# Redesigning a nanobody against an ArsR-type helix-turn-helix protein

The surface this nanobody covers is largely helical, with a patch of hydrophobic side chains beside a loop rich in charges. It belongs to an HTH ArsR-type domain-containing protein from a Flavobacteriia bacterium. Every structure and binding outcome here is a computed prediction, not a measurement.

Target: MYKYTGLFKALSDETRLRILHILMVAEKELCACEFTDVLEVTTYNISKHIKILKNANLIAERKEGRWVYYSIKTNKANFHNYIQKAILEMENAQLKKDIKELGERLKLRIDETCPVGVQKGHLKSKSGIKCC

Starting nanobody: QVQLVESGGGLVQPGGSLRLSCAASGFTLGNYAMSWVRQAPGEGFEWVSSIFRKGYTYDGDSAKGRFTTSRDDAKNTLYLQMSNLQPEDTGVYYCATPKGGGYRAGKYSWGQGTQVTVSS

The predicted pose of the binder on its target:
């Protein structure tokens, strides 16, 4: 029973639901600075939420150089697939804004697989170009 | 089994238009994010545009507002409407999806591509 209550506790947060939603909508890996720009949440708070989602097995992590990428964790279990479908079906004004901001942010990638640390400046919590 | 087939390429003069098609089989393409990617002769791959699972489209700098991505769910087909084509748009155009591979770029499923040639 504990794994199910832990999962629902991990989902019981606005920012964590928004993180999962944009990952599912885009169907691609994202880095912490992309979450920061899109959701307008500091890199510190993004890192805390990412840790919770990772520990709940909702997202996967991949390291490449100094960059860390996050994606929806694939799972064979129907329970997790139903949860992912339910999250994808959420709709409100904030989630629509998140999708638009995601599209604008992804235009800054030099190639589809390698964001090069270019960010909108008003959300940077540290010097310039990097956020991971 | 995921299969993507691009078509609609050809030879066109500068300023011309083409509409590319990407017919999908083995899955419902409307349930997945989709992208257009191109490769010029002797160059690497360049992302052109994408459509999210919820239908929102976004374009790269290469499109320069000249290209429109759309989807016809009834035909299970992705489109790229290209206008005001220039010689630098010459290349092979591919459609791609994470379906069948995963969310990493190297795991995407790709079509065979369709050639676009822009010359006077």
């Amino acid at each position: 029973m504990y794994k199910y209550t832990g999962l629902f506790k991990a989902l019981s947060d606005e920012t964590r639901l928004r993180i999962l939603h944009i990952l599912m909508v885009a169907e691609k890996e994202l880095c912490a600075c992309e979450f920061t720009d899109v959701l307008e949440v500091t890199t510190y708070n993004i890192s805390k939420h990412i840790k919770i989602l990772k520990n709940a097995n909702l997202i996967a992590e991949r390291k490449e150089g100094r960059w860390v990428y996050y994606s929806i964790k694939t799972n064979k279990a129907n329970f997790h697939n139903y949860i992912q479908k339910a999250i994808l079906e959420m709709e409100n004004a904030q989630l629509k804004k998140d999708i638009k901001e995601l599209g604008e942010r992804l235009k800054l990638r030099i190639d589809e697989t390698c964001p090069v640390g270019v960010q909108k400046g008003h959300l940077k919590s540290k010097s310039g170009i990097k956020c991971c | 089994q995921v299969q993507l087939v691009e078509s609609g390429g050809g030879l066109v003069q500068p300023g011309g238009s083409l509409r590319l098609s990407c017919a999908a089989s083995g899955f419902t393409l409307g349930n997945y994010a989709m992208s257009w990617v191109r490769q010029a002769p002797g160059e690497g791959f360049e992302w052109v545009s994408s459509i999210f699972r919820k239908g929102y489209t976004y374009d790269g700098d290469s499109a320069k507002g000249r290209f429109t991505t759309s989807r016809d769910d009834a035909k299970n087909t992705l489109y790229l409407q290209m206008s005001n084509l220039q010689p630098e748009d010459t290349g092979v155009y591919y459609c791609a999806t994470p379906k069948g591979g995963g969310y990493r770029a190297g795991k995407y499923s790709w079509g065979q591509g369709t050639q676009v040639t822009v010359s006077s």

Numbering runs sequentially along each chain, with no antibody scheme. At the start, the nanobody's CDR2 loop lies across the target's Val25, Ile99, Leu102 and Leu106, while CDR1 and CDR3 meet the target's loop around Glu27. All changes are to the nanobody, and each design is compared with the parent sequence, meaning the best one so far.

1. With Phe52 to Leu, Arg53 to His and Lys54 to Glu, predicted binding comes out far weaker than for the parent sequence. In the parent, Phe52 covers the hydrophobic patch, Arg53 forms a salt bridge with the target's Glu27, and Lys54 hydrogen-bonds to the target's His21 and the backbone of Leu88 and Met90. The variant finds no reliable pose. Glutamate cannot donate those hydrogen bonds, which may matter, but three CDR2 neighbours change at once.

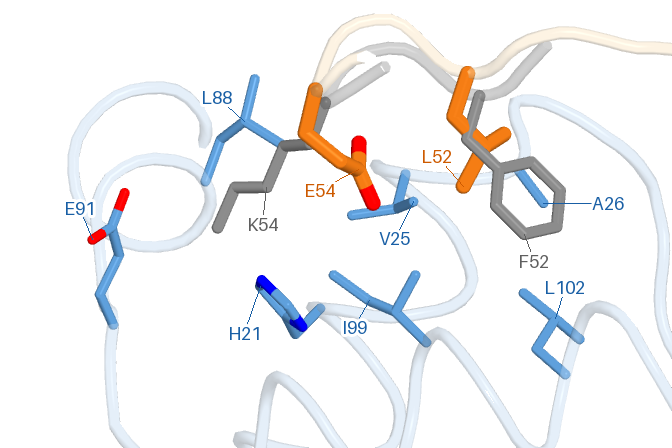
Phe52 to Leu and Lys54 to Glu, overlaid on the parent's pose near the target's His21, Val25 and Leu88, with old side chains gray, new ones orange and target residues blue. Here and below, any dashes link polar atoms that lie close in one sampled model; some don't hold up in repeat predictions, and the text doesn't count them.

2. With Lys107 to Leu in place in CDR3, modelled binding is stronger than for the parent sequence. Neither side chain keeps steady contact with the target, so the contacts do not explain the gain. The nanobody's Leu107 is carried forward.

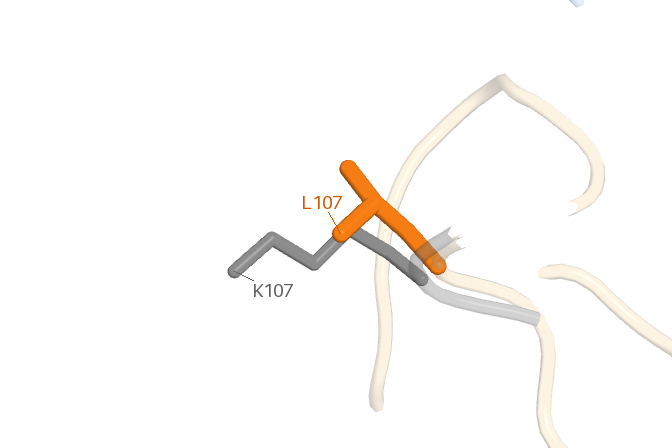
The nanobody's Lys107 to Leu change, with no target residue near enough to draw.

3. The predicted affinity of the variant with Phe52 to Trp, Tyr103 to His and Ala105 to Lys falls behind the parent's. Trp52 covers much the same patch as phenylalanine but misses the target's Gly103. In CDR3, His103 keeps only Glu27, giving up tyrosine's contacts with the target's Lys28, Glu29 and Ser71, while Lys105 settles against Glu112. The pose shifts and the nanobody's Tyr108 loses a hydrogen bond to Lys28, so a looser hold on the charged loop is a plausible cost.

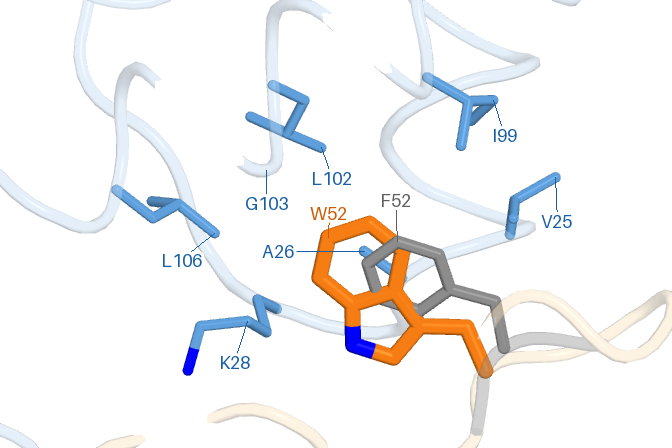
Phe52 to Trp beside the target's Val25, Ala26, Ile99, Leu102 and Leu106.

4. Under Lys54 to Arg, Tyr103 to Trp and Arg104 to Asn, computed binding is much worse. Asn104 removes a positive charge from beside the target's Arg62, which sounds helpful, yet no dependable pose emerges. Arginine's broad tip may not fit where Lys54 meets His21 and the target's backbone, or tryptophan may crowd the loop where Tyr103 rests. This design cannot separate the two.

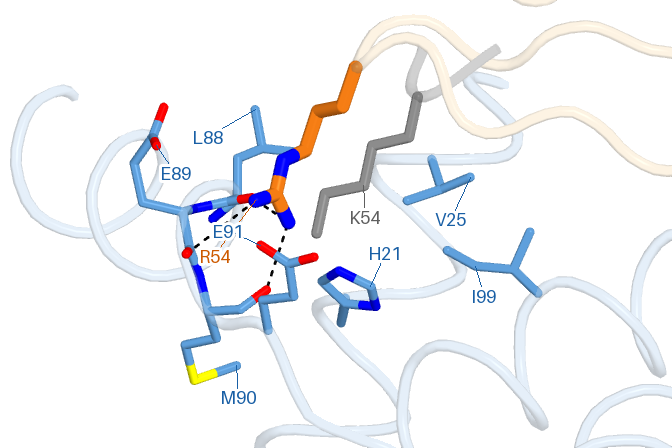
Lys54 to Arg among the target's His21, Leu88, Met90 and Ile99.

5. In the variant with Phe52 to Leu, Arg53 to Asn and Tyr103 to Arg, predicted recognition of the target is far poorer than in the parent. The model cannot place it with confidence. Arg53 normally reaches both Glu27 and the backbone of the target's Met24, and short, neutral asparagine is unlikely to do both jobs. The aromatic rings lost at 52 and 103 may also contribute.

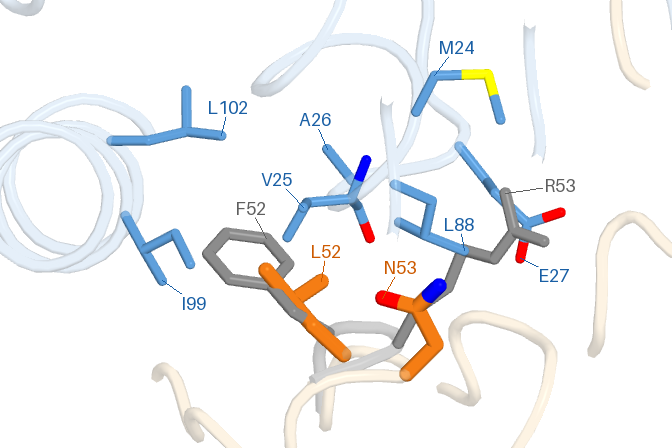
Phe52 to Leu and Arg53 to Asn, overlaid on the parent's pose near the target's Met24, Val25 and Glu27.

6. With Tyr32 to Arg, Phe52 to Leu and Ala105 to Gly, predicted binding comes out stronger. Tyr32 in CDR1 simply lies against the target's Glu27, whereas arginine adds a salt bridge, a likely though unisolated source of the gain. Leu52 covers less than phenylalanine, keeping Val25 and Leu102, and Gly105 only grazes Glu29 and Arg62. Evidently leucine at 52 does not by itself destroy the pose, which points suspicion at the other changes in designs 1 and 5. All three changes join the parent sequence.

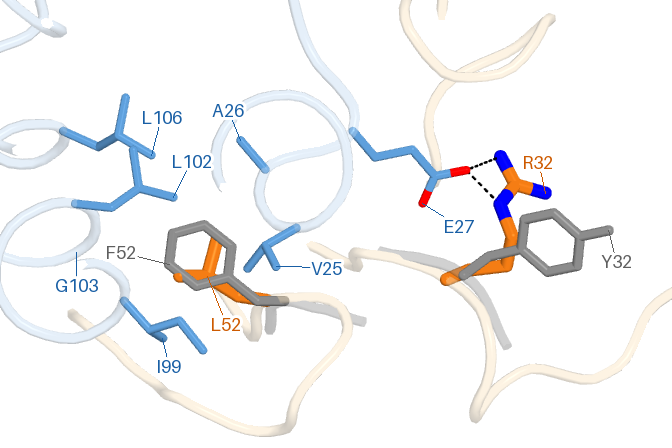
Tyr32 to Arg and Phe52 to Leu with the target's Val25, Glu27 and Leu102.

7. With Lys99 to Gln in place, expected binding is about the same as for the parent sequence. This CDR3 position has no lasting contact with the target either way, which fits the indifference. Lysine stays.

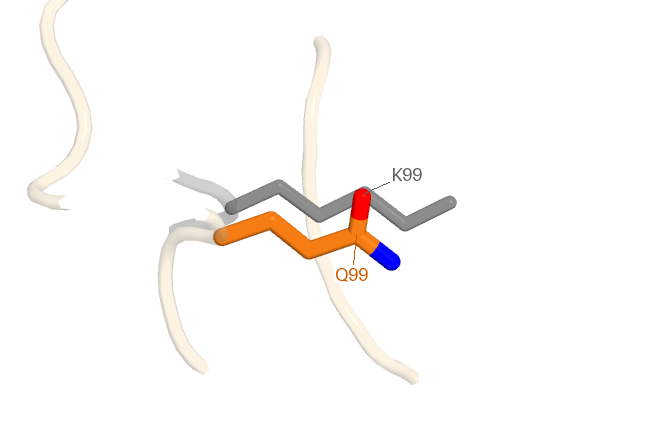
Lys99 to Gln, with no target residue within drawing range.

8. The modelled affinity of the variant with Asn31 to Asp, Tyr56 to Leu and Tyr58 to His comes out far behind. The two CDR2 tyrosines lie along the target's helix from Ile99 to Lys107, with Tyr56 hydrogen-bonding to Glu104. Leu56 cannot make that bond, and His58 keeps Leu106 but turns to Lys28. The pose moves, and Leu52 leaves Val25 and Leu102. Asp31, like asparagine, merely brushes Glu27, so the lost tyrosines seem the likelier cause.

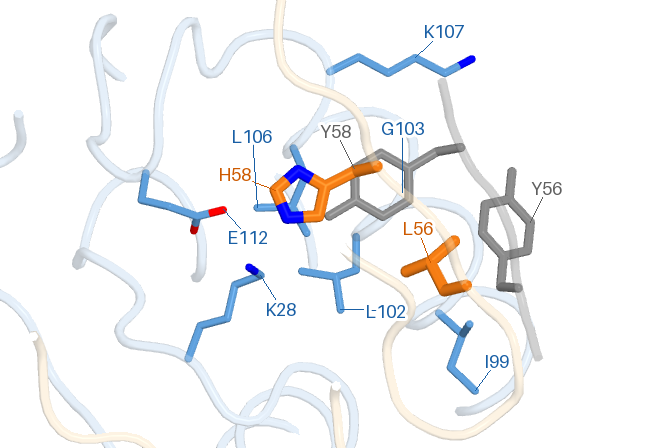
Tyr56 to Leu and Tyr58 to His near the target's Lys28, Leu102, Gly103 and Leu106.

9. Under Leu52 to Tyr, Lys54 to Gly and Gly101 to Leu, predicted binding is much worse. No convincing pose remains. Glycine removes the side chain that bonds to the target's His21, Leu88 and Met90, while tyrosine brings a hydroxyl to the hydrophobic patch and Leu101 adds bulk near Glu27. Any of these could hurt.

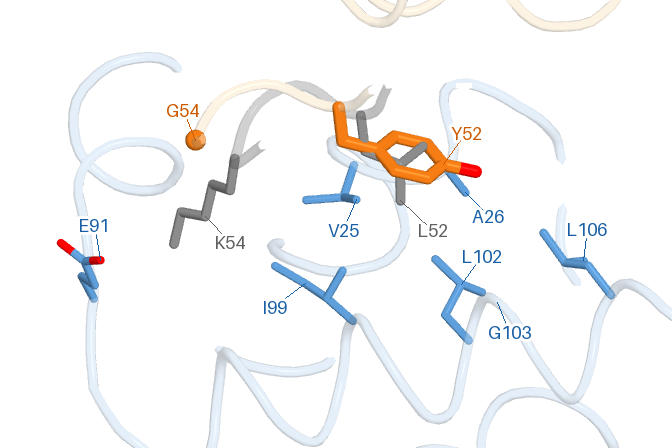
Leu52 to Tyr and Lys54 to Gly near the target's Val25, Glu91, Ile99 and Leu102.

10. In the variant with Ala33 to Trp, Lys54 to Tyr and Gly101 to Tyr, computed recognition is far poorer, again without a trustworthy pose. Ala33 sits close enough to the target's Glu27 to bond through its backbone, and Gly101 skims the same residue, so large rings may not fit. Tyrosine at 54 also lacks lysine's flexible, charged tip and its ability to donate several hydrogen bonds.

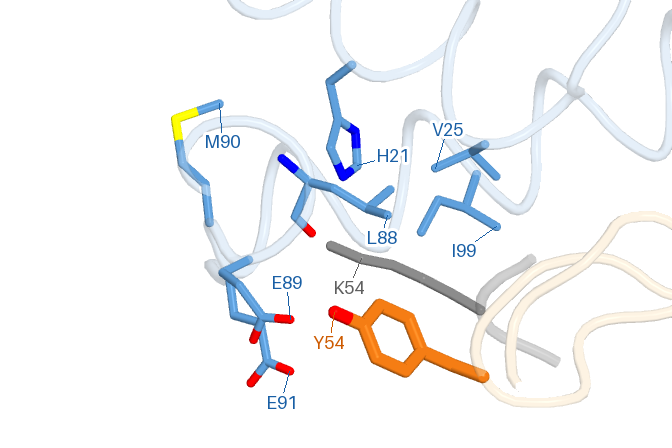
Lys54 to Tyr, overlaid on the parent's pose near the target's His21, Leu88 and Met90.

11. With Tyr56 to Leu, Asp59 to Asn and Tyr103 to Gly, predicted binding comes out weaker. Leu56 holds only the target's Ile99, losing Lys100, Gly103 and the hydrogen bond to Glu104. Positions 59 and 103 make only glancing contacts in this parent. The nanobody's Gly102 gains a backbone bond to Lys28, but that apparently does not offset the reduced cover on the helix.

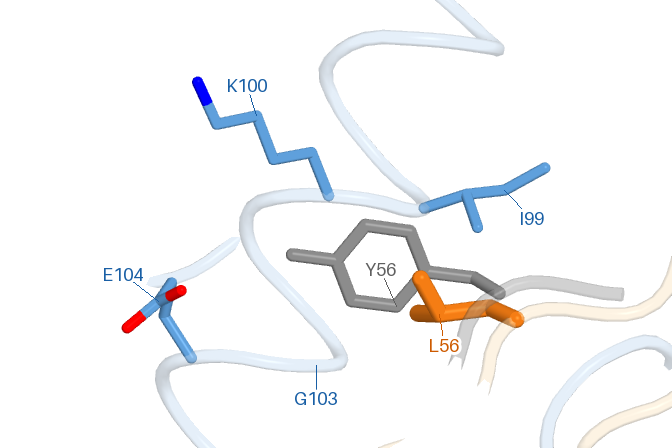
Tyr56 to Leu beside the target's Ile99, Lys100, Gly103 and Glu104.

12. With Asn31 to Asp, Gly100 to Ile and Gly102 to Asp in place, modelled binding is stronger. The new side chains do little directly: Asp31 grazes the target's Glu27, Asp102 grazes Thr74, and Ile100 has no steady partner. The pose shifts, however, and the nanobody gains hydrogen bonds from the Gly101 backbone to Thr74 and from Tyr103 to Glu27. Replacing two flexible glycines may settle CDR3 into a useful shape. All three changes are kept.

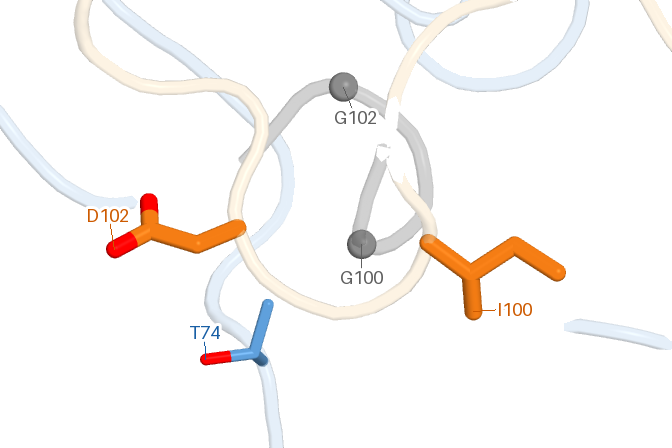
Gly100 to Ile and Gly102 to Asp near the target's Thr74, with the earlier nanobody overlaid on the new pose.

13. The predicted affinity of the variant with Leu52 to Phe, Asp59 to Leu and Tyr108 to Gly falls far behind. Phenylalanine regains its broad hold on the hydrophobic patch, but Tyr56 loses the target's Gly103 and Glu104, and Tyr58 loses the target's Lys107. Leu59 stays peripheral, and Gly108 drops tyrosine's faint contacts with Lys28 and Glu112. The larger ring may displace the CDR2 tyrosines, or the other changes may disturb the loops, but the contacts do not clearly account for so large a drop.

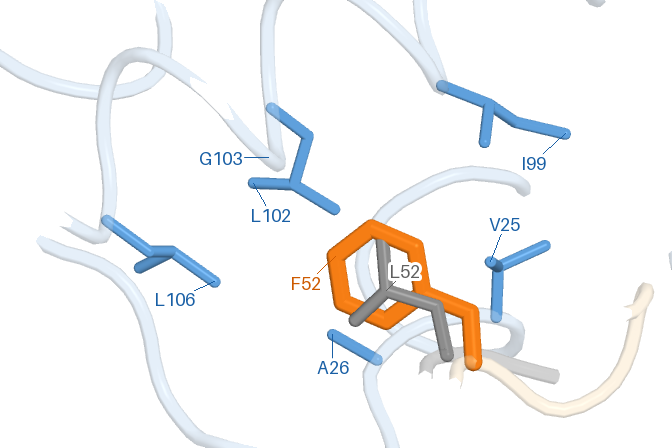
Leu52 to Phe against the target's Val25, Ala26, Ile99, Leu102, Gly103 and Leu106.

14. Under Leu52 to Thr, Arg53 to Asn and Tyr56 to Phe, expected binding is much worse, and the pose becomes uncertain. Threonine offers less hydrophobic surface to the target's Val25 and Leu102, asparagine probably cannot reach Met24, and phenylalanine lacks the hydroxyl for Glu104. The loss may be cumulative.

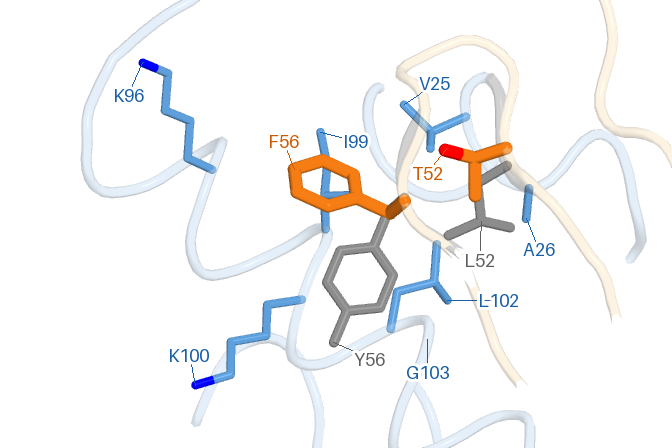
Leu52 to Thr and Tyr56 to Phe, overlaid on the parent's pose near the target's Val25, Ile99 and Leu102.

15. In the variant with Leu52 to Gly, Tyr58 to Phe and Asp102 to Glu, predicted recognition is far poorer. Gly52 hardly reaches the target, and Phe58 moves onto the target's Val25, Ala26 and Leu102, as if filling the vacancy. In the shifted pose, Arg32 loses its salt bridge to Glu27 and Arg53 its bond to Met24. Glu102 only skims Thr74, as aspartate does. A hydrophobic side chain at 52 may help keep the whole interface aligned.

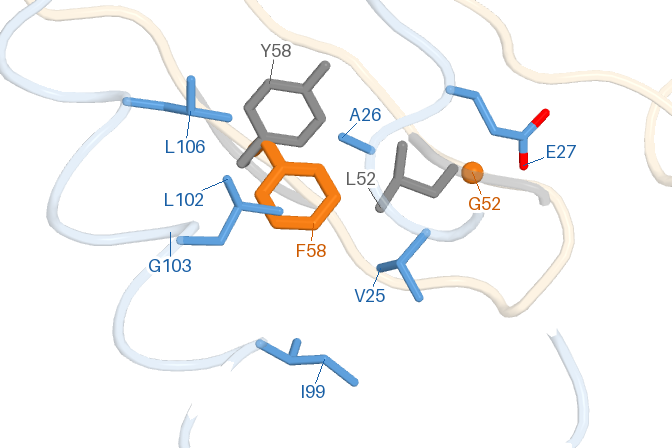
Leu52 to Gly and Tyr58 to Phe near the target's Val25, Ala26 and Leu102, with the earlier nanobody overlaid on the new pose.

16. With Arg53 to Lys, computed binding comes out weaker. Lysine keeps the positive charge, the backbone bond to the target's Val25 and the packing against Val25 and Glu27, and it adds contact with Leu88. What disappears is the hydrogen bond to the Met24 backbone. As this change comes alone, it suggests that arginine's reach and hydrogen-bonding geometry matter beyond its charge.

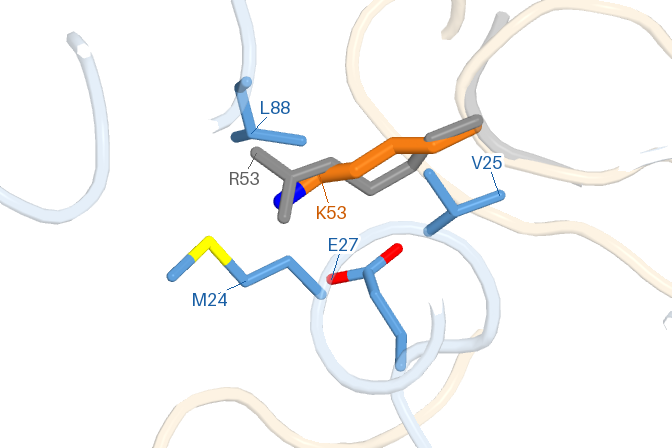
Arg53 to Lys among the target's Met24, Val25, Glu27 and Leu88.

The best overall is design 12, which has a confidently modelled interface and is predicted to bind far better than the starting nanobody. It carries Asn31 to Asp, Tyr32 to Arg, Phe52 to Leu, Gly100 to Ile, Gly102 to Asp, Ala105 to Gly and Lys107 to Leu.

Final nanobody: QVQLVESGGGLVQPGGSLRLSCAASGFTLGDRAMSWVRQAPGEGFEWVSSILRKGYTYDGDSAKGRFTTSRDDAKNTLYLQMSNLQPEDTGVYYCATPKIGDYRGGLYSWGQGTQVTVSS

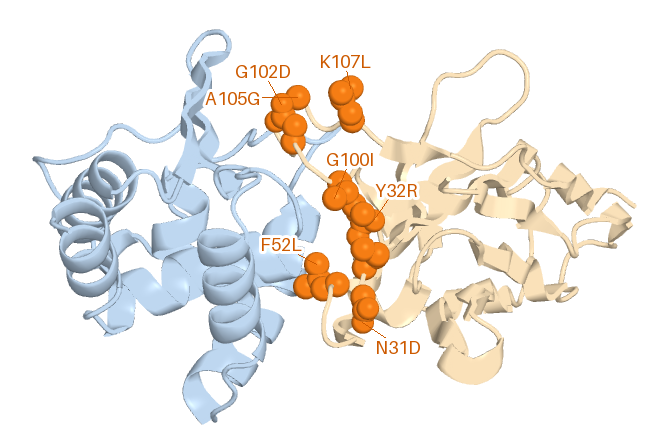
The final complex, with the target pale blue, the nanobody pale orange and side chains that differ from the start as orange spheres.

## What this target wants from a binder

The predictions favor an interface carried by CDR2. That means a hydrophobic side chain at 52, leucine in the best design, against the target's Val25 and Leu102, and arginine at 53 reaching the Met24 backbone. Lys54 donates hydrogen bonds to His21, Leu88 and Met90, while tyrosines at 56 and 58 cover the helix from Ile99 to Lys107 and hold Glu104.

Around the target's Glu27, they favor a positive partner at 32, a small residue at 33 and tyrosine at 103. Glycines at 101 and 105 bond through their backbones to the target's Thr74 and Glu29. Positions with little direct contact, such as the nanobody's 100, 102 and 107, are also worth exploring.

The predictions argue against replacing Arg53, even with lysine. They also disfavor replacing Lys54 or the tyrosines at 56, 58 and 103, emptying position 52, or adding bulk at 33 and 101, although those warnings all come from changes made in combination.